Target, an exo-alpha-sialidase from Rhodospirillales (possibly a single domain of it): MTIALVDGFFTEAGSSDQVSLKDRFNLSLHGNFTATVVLQRSFDRGVTWHAVEALTAPIQTTGDEPEAYVNYRLSCTSYTAGPVFYRLSQ

Starting design, a 64-residue minibinder: SPDEDEMLAILDRRAARALSAGEADEILARLRRGLEQAEPDSPNARMIARAIVRFEERLKRYEQ

The two are predicted to dock like this:
Amino acid sequence: MTIALVDGFFTEAGSSDQVSLKDRFNLSLHGNFTATVVLQRSFDRGVTWHAVEALTAPIQTTGDEPEAYVNYRLSCTSYTAGPVFYRLSQ
Amino acid sequence: SPDEDEMLAILDRRAARALSAGEADEILARLRRGLEQAEPDSPNARMIARAIVRFEERLKRYEQ
């Protein structure tokens, strides 16, 4: 089984790669940034995306996804300064 | 710096995946746009600028 991991950074507005997550997962944002990053999930394999939480500051937290076959990504919807370092994993 | 080290580690992992020329160009374009948007002479601008140079160097090492 492949470990579920998406990590990277934003240096402009855009979206991370998507990852399938189920049950407890990690969400990390860090760096010295001014940006809005939205945690999003999709129930249709990435066709439509729904906001879960908007994040504007560094955070280390967890989420819990009870449903199978749900994809997550991070979407930087506005970017003033960064980089924004991110991680979605389990 | 720890942030620069992390950026380079992420870029190294991206370069180690079977990276197409298009993906490499897109990564570089994003970094260059980020540098252009960054505050001149800021720590973030210097970090991004160094990351561009090192990523280009690593891409040369993976070329035939």

The binder's three helices met a site built from strands, carrying target Asp7, Gly8, Phe9, His30 and Phe85, and loops, carrying target Thr11, Glu12, Asn32, Gly82 and Pro83. Every structure and outcome here came from a prediction model, and none was measured.

Each trial was compared with the parent, the best design up to that point. Residues belong to the binder unless labelled as the target's.

## Trial 1

Met47, on helix 3 against target Pro83, was changed to Val. This was predicted to diminish binding. The model could not place the variant reliably; perhaps valine, short and branched, fell short of the proline ring.

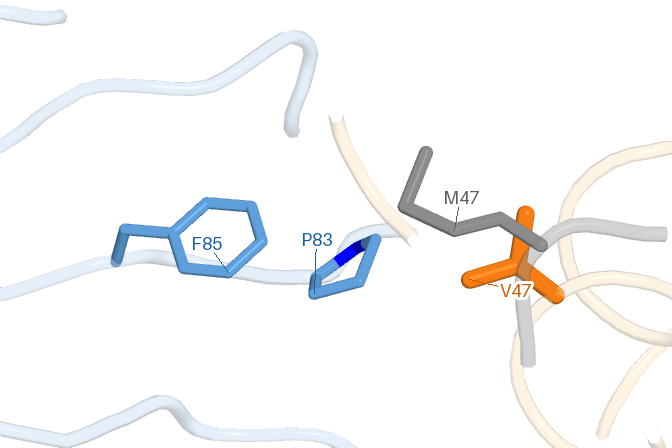
Met47 to Val near target Pro83 and Phe85, with the old side chain gray, the new one orange and target residues blue. The close-ups each come from a single predicted structure, whose polar contacts are dashed; the text counts only contacts that most of the models share.

## Trial 2

Changing Ile48 to Arg replaced a helix 3 contact with target Thr11. The variant was inferior by the score. Its placement was uncertain, but a charge may have been unwelcome in a spot suited to nonpolar packing.

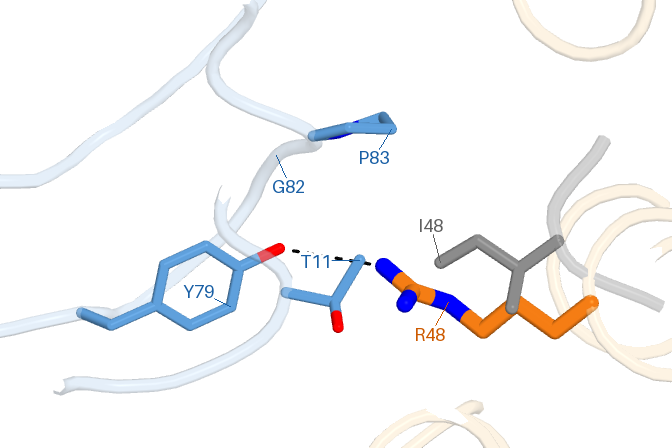
Ile48 to Arg, with target Thr11, Tyr79 and Pro83.

## Trial 3

Ile10, which lay on helix 1 over target Gly8 and Phe9, became Lys. The result was a predicted loss. Lysine kept those contacts, reached target Phe85 and formed a salt bridge with target Asp7, but Arg14 traded its hydrogen bond to that aspartate's backbone for a salt bridge with target Asp17. Exposed charge pairs may not have repaid the loss of isoleucine's compact shape.

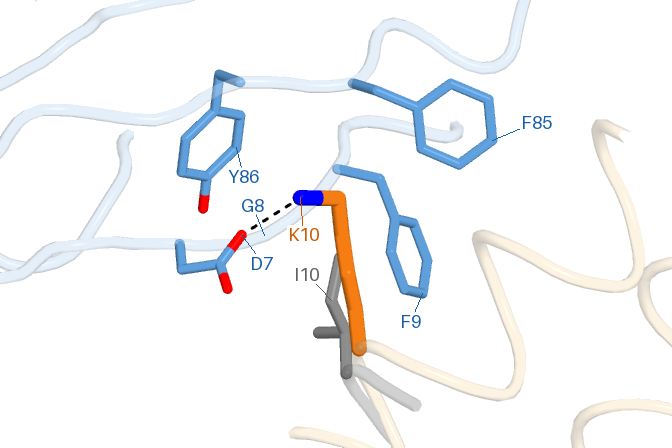
Ile10 to Lys, with target Asp7, Gly8 and Phe9.

## Trial 4

Met7 to Ile altered a helix 1 residue nestled among target Phe9, Pro83 and Phe85. It was predicted to impair binding. No trustworthy arrangement emerged; methionine's flexibility possibly fitted these rings better than a stiff branch.

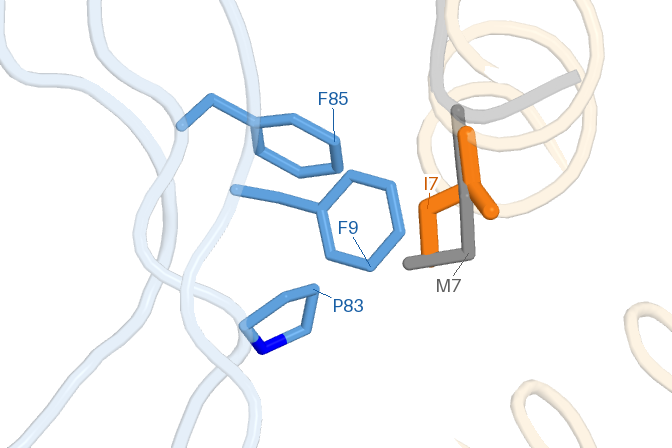
Met7 to Ile, with target Phe9, Pro83 and Phe85.

## Trial 5

Helix 1 received Asp3 to Leu, Glu6 to Leu and Leu11 to Arg. Both acids had touched target Phe85, Glu6 had hydrogen-bonded to target His30, and Leu11 had met target Phe9. A large predicted loss followed, with no dependable model of the complex. Losing the histidine bond or putting charge beside the phenylalanine could each have contributed.

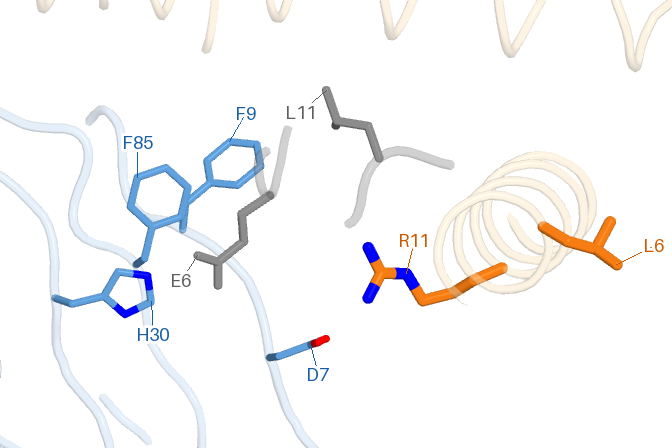
Glu6 to Leu and Leu11 to Arg, laid onto the earlier pose, with target Phe9, His30 and Phe85.

## Trial 6

Asn44, on helix 3, was changed to Glu. It had touched target Gly82 and Pro83 and hydrogen-bonded to the backbone of target Asn32 and Gly82. The change was predicted to boost binding greatly, and the variant became the parent.

Glutamate kept a bond to target Gly82, leaned on target Ala81 and gained a hydrogen bond to target Tyr79. Its longer reach probably helped, even though Arg30 loosened its hold on target Thr11 and Glu12.

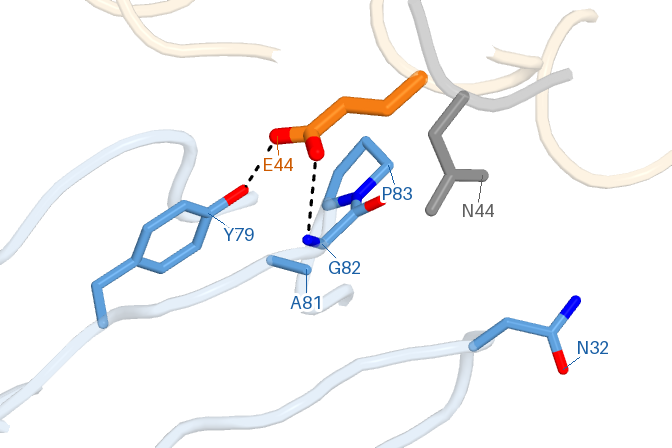
Asn44 to Glu, with target Asn32, Tyr79 and Gly82.

## Trial 7

Met47, still against target Pro83, was changed to Trp. The variant was far inferior by the score and could not be positioned with confidence. Since valine had also lost, this position seemed to need a slender, flexible chain.

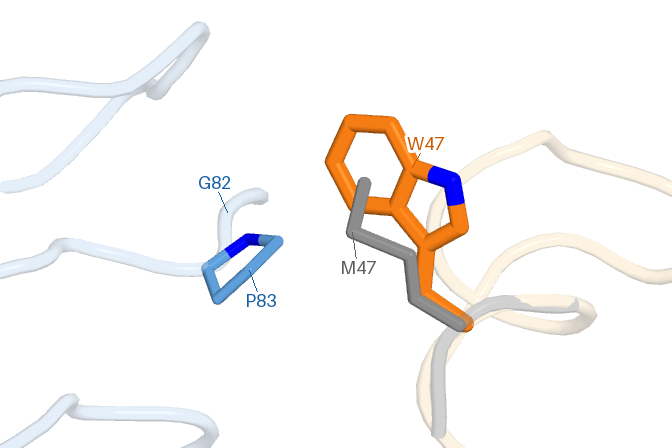
Met47 to Trp, with target Gly82 and Pro83.

## Trial 8

This trial combined Ile10 to Leu, Arg30 to Met and Glu44 to Arg. Ile10 had covered target Gly8 and Phe9, Arg30 on helix 2 had grazed target Thr11 and Glu12, and Glu44 had bonded to target Tyr79 and Gly82. The set was predicted to diminish binding.

Leu10 added contacts and Met30 spread along target Phe9 through Glu12, but Arg44 lacked the tyrosine bond and Ile48 left target Thr11. Those losses may have outweighed the extra packing.

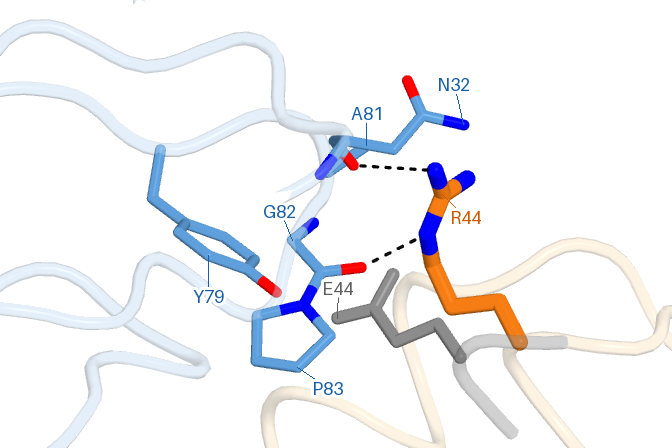
Glu44 to Arg, with target Asn32, Tyr79 and Gly82.

## Trial 9

Arg14 to Asn, Arg33 to Lys and Gln37 to Met were made together. Arg14 had bonded to the backbone of target Asp7. On helix 2, Arg33 had paired with target Glu12, and Gln37 had brushed target Thr11 and Glu12. Binding was predicted to be severely impaired. Lys33 preserved the salt bridge, but neither Asn14 nor Met37 settled on the target, so the lost backbone bond may have mattered.

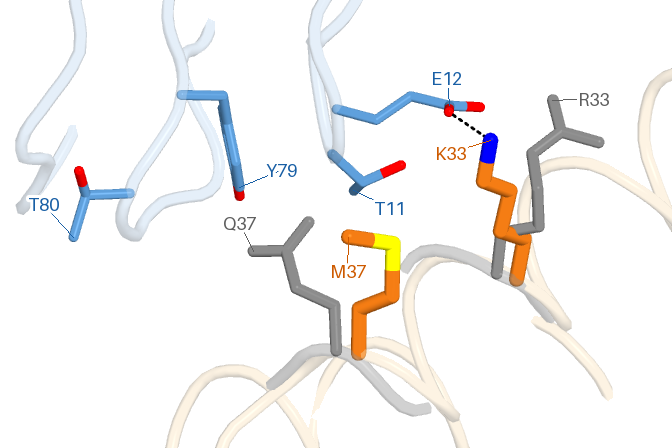
Arg33 to Lys and Gln37 to Met, with target Thr11, Glu12 and Tyr79.

## Trial 10

Arg14 to Asn and Gln37 to Met were now joined by Ile27 to Phe. Arg14 had held the backbone of target Asp7, Gln37 had skimmed target Thr11 and Glu12, and Ile27, on helix 2, had made no lasting contact. The trio was predicted to improve binding, and all three were carried forward.

The binder repositioned: Phe27 met target Phe9, Met37 lay against target Tyr79, and Asn14 bonded to both the backbone and side chain of target Asp7. Asp3 and Glu6 left target Phe85 and sat against target His30. The new ring pairing may have supported this arrangement, though no change was tested alone.

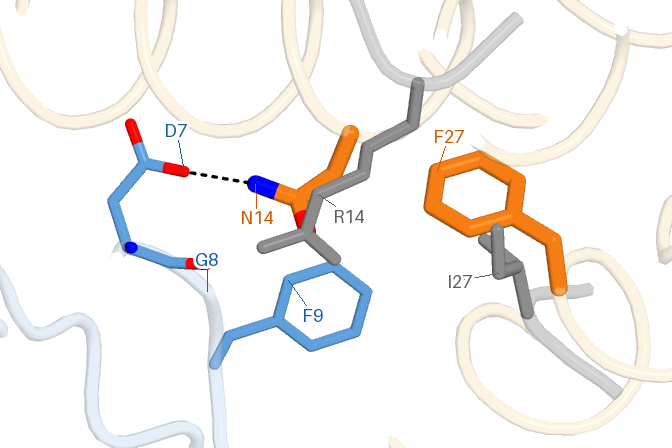
Arg14 to Asn and Ile27 to Phe, with the old binder laid onto the new pose, beside target Asp7 and Phe9.

## Trial 11

Ile10, now touching target Asp7, Gly8 and Phe85, became Met. This brought a large predicted loss. Methionine kept those neighbours and added target Phe9, but Asp3 and Glu6 came away from target His30. As with lysine, a longer chain may have disturbed the seating of helix 1.

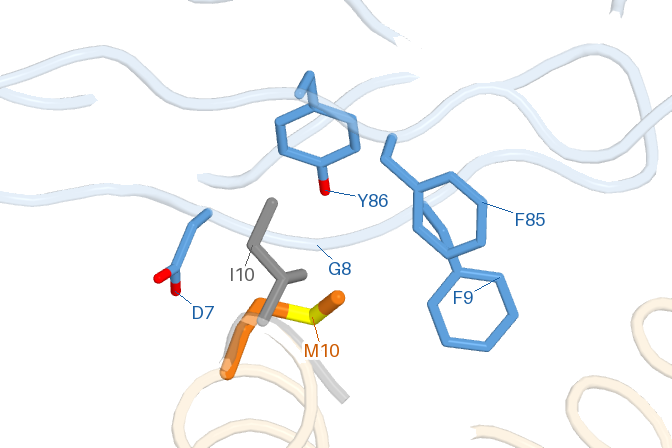
Ile10 to Met, with target Asp7, Gly8, Phe9 and Phe85.

## Trial 12

Ile48, by now resting on target Pro83, was changed to Phe. The variant was superior by the score and became the parent. The ring touched target Phe9, Pro83 and Phe85 at once, probably filling this nonpolar patch more fully. Met37 gained a backbone bond with target Gly82 and Glu44 bonded to the backbone of target Asn32, while Leu31 drew back from target Phe9.

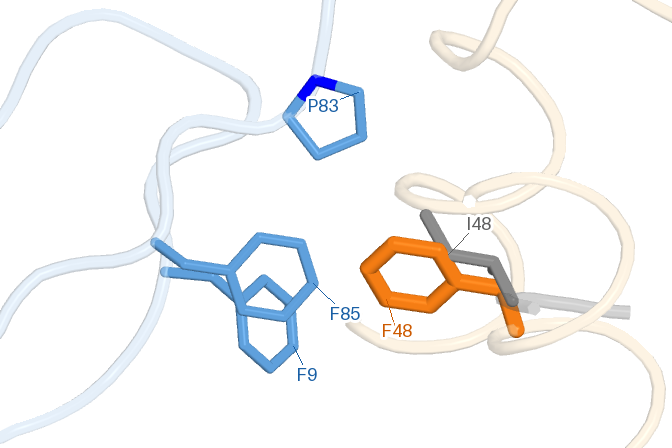
Ile48 to Phe, with target Phe9, Pro83 and Phe85.

## Trial 13

Asn14 to Leu, Phe27 to Tyr and Glu44 to Leu replaced residues engaging target Asp7, Phe9 and Asn32, respectively. Predicted binding was essentially unchanged, and the parent stayed. Tyr27 found no stable partner, but Leu14 covered target Gly8 and Phe9, and Leu44 met target Pro83 and Phe85. New nonpolar contacts may have offset what was lost.

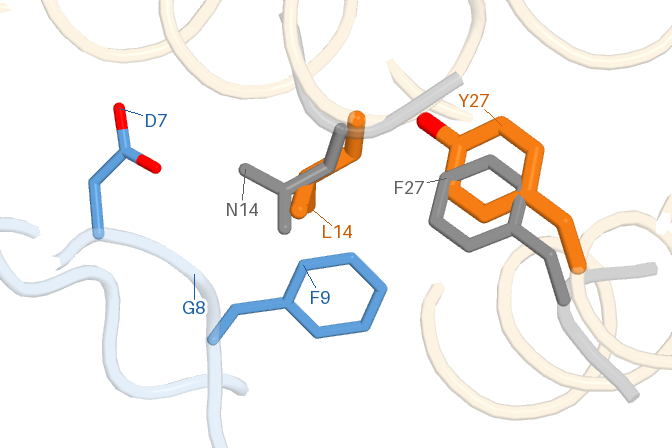
Asn14 to Leu and Phe27 to Tyr, with target Asp7, Gly8 and Phe9.

## Trial 14

The changes were Asp3 to Glu, Arg30 to Ile and Leu31 to Val. Asp3 had bonded to target His30; Arg30 had lain on target Phe9 and bonded to its backbone, while Leu31 had only brushed it. The variant was far inferior by the score.

Glu3 moved to target Phe85, and both new helix 2 residues touched target Phe9. Ile30 gained a backbone bond to target Thr11, but the original bonds from positions 3 and 30 vanished, as did Arg33's to target Thr11, a plausible cost.

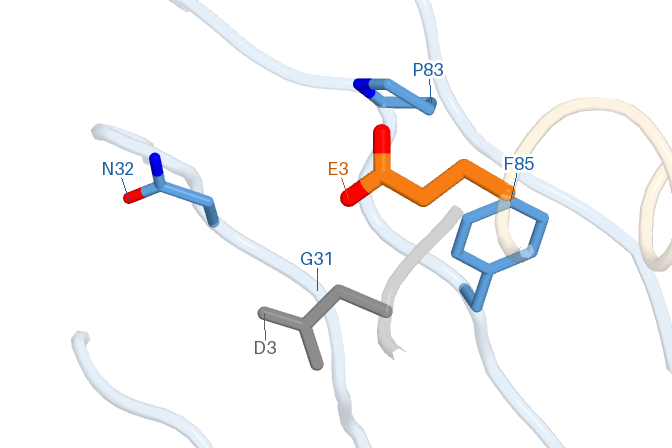
Asp3 to Glu, with the old binder laid onto the new pose, near target Gly31, Asn32 and Phe85.

## Trial 15

Met7 to Arg, Arg33 to His and Ala38 to Arg came together. Met7 had touched target His30 and Phe85, Arg33 had bonded to the backbone of target Thr11, and Ala38, in a loop, had met target Pro83. They were predicted to diminish binding sharply.

His33 kept its bond, Arg7 bonded to target His30, and Arg38 to the backbone of target Asn32 and Gly82. However, Asp3 lost target His30 and Met37 lost target Tyr79 and Gly82, suggesting that the bulky arginines displaced existing contacts.

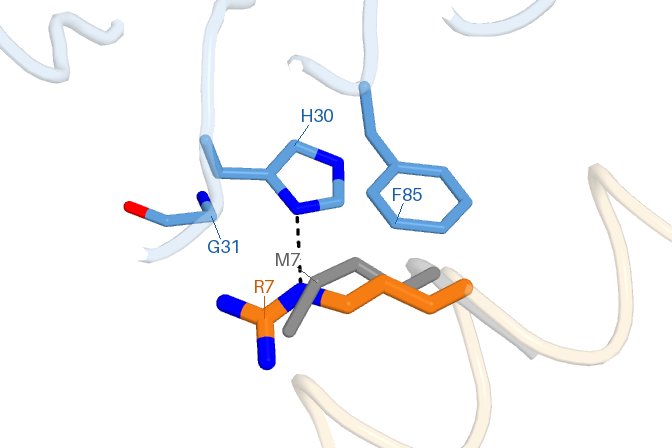
Met7 to Arg, with target His30, Gly31 and Phe85.

## Trial 16

Asn14 to Ile, Arg33 to Gln and Phe48 to Tyr altered residues that had held target Asp7, target Thr11 and the patch around target Pro83, respectively. The outcome was a predicted loss.

The binder moved, Ile14 lay over target Gly8 and Phe9, and Gln33 disengaged. Tyr48 left target Phe9 and Phe85 and bonded to target Tyr79, which Met37 no longer touched. The hydroxyl's need for a polar partner may have drawn the ring away.

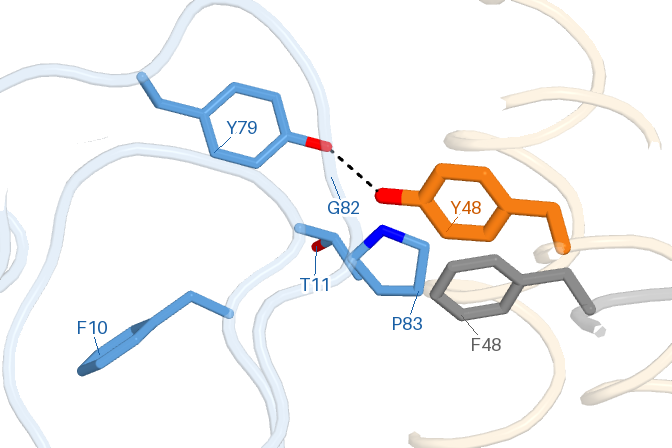
Phe48 to Tyr, with the old binder laid onto the new pose, near target Thr11, Tyr79 and Pro83.

## Trial 17

Phe27, against target Phe9, was changed to Gln. This was predicted to impair binding greatly. Glutamine scarcely reached that ring, and the binder shifted, breaking Asp3's bond to target His30 and Glu6's salt bridge with target Arg87. Aromatic bulk here probably helped hold the arrangement.

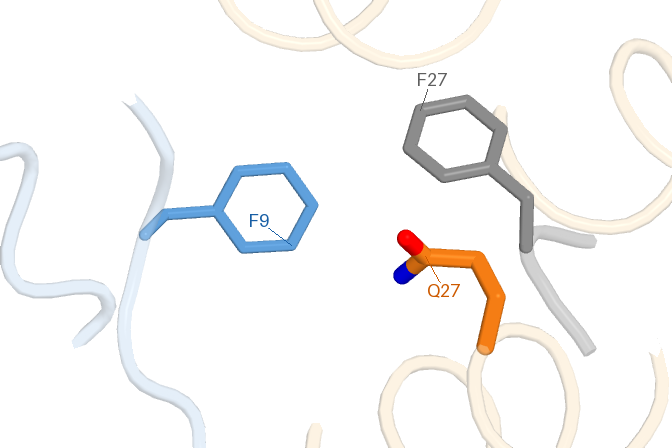
Phe27 to Gln, with target Phe9.

## Trial 18

This trial made Leu11 to Val, Arg13 to Leu and Ala38 to Val. Leu11 had touched target Phe9 and Phe85, Arg13 had paired with target Asp7, and Ala38 had met target Pro83. The predicted loss was large. The binder slid, both valines lost contact, and Leu13 met target Leu5 instead. Giving up ring contacts and a salt bridge together likely explained it.

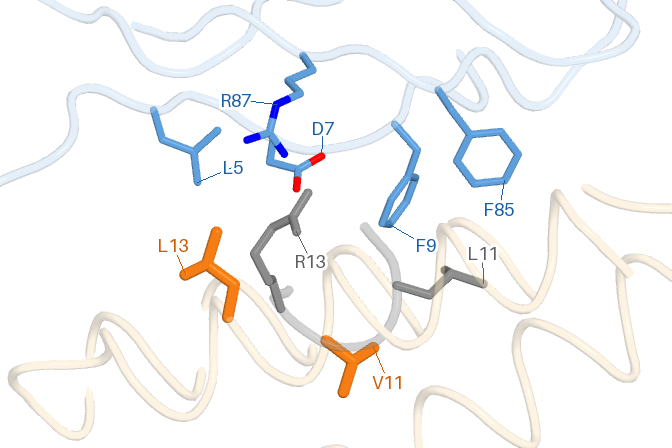
Arg13 to Leu and Leu11 to Val, with target Leu5, Asp7, Phe9 and Phe85.

## What the predictions favor

The best design came from trial 12 and carried Arg14 to Asn, Ile27 to Phe, Gln37 to Met, Asn44 to Glu and Ile48 to Phe. It was far superior to the start by the score, with a confidently modelled interface.

Final design: SPDEDEMLAILDRNAARALSAGEADEFLARLRRGLEMAEPDSPEARMFARAIVRFEERLKRYEQ

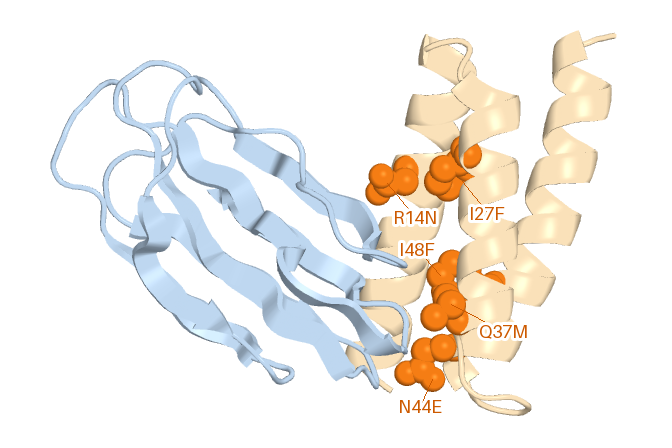
The whole final complex, target pale blue and binder pale orange, with side chains that differ from the start as orange spheres.

The predictions favored a nonpolar centre over target Phe9, Pro83 and Phe85, supplied by Met7, Ile10, Leu11, a small Ala38 and aromatic rings at 27 and 48, with Met37 against target Tyr79. Around it lay polar partners: Asp3 for target His30, Glu6 for target Arg87, Arg13, Asn14 and Arg17 for target Asp7, and Arg30 and Arg33 for the backbone of target Phe9 and Thr11. Glutamate beat asparagine at 44, although leucines at 14 and 44 were tolerated alongside Tyr27.

The predictions argued against charged or polar side chains in the centre, longer chains at 10, and replacing Met7 with isoleucine or Met47 with valine or tryptophan. Extra contacts were seldom enough when they displaced established ones.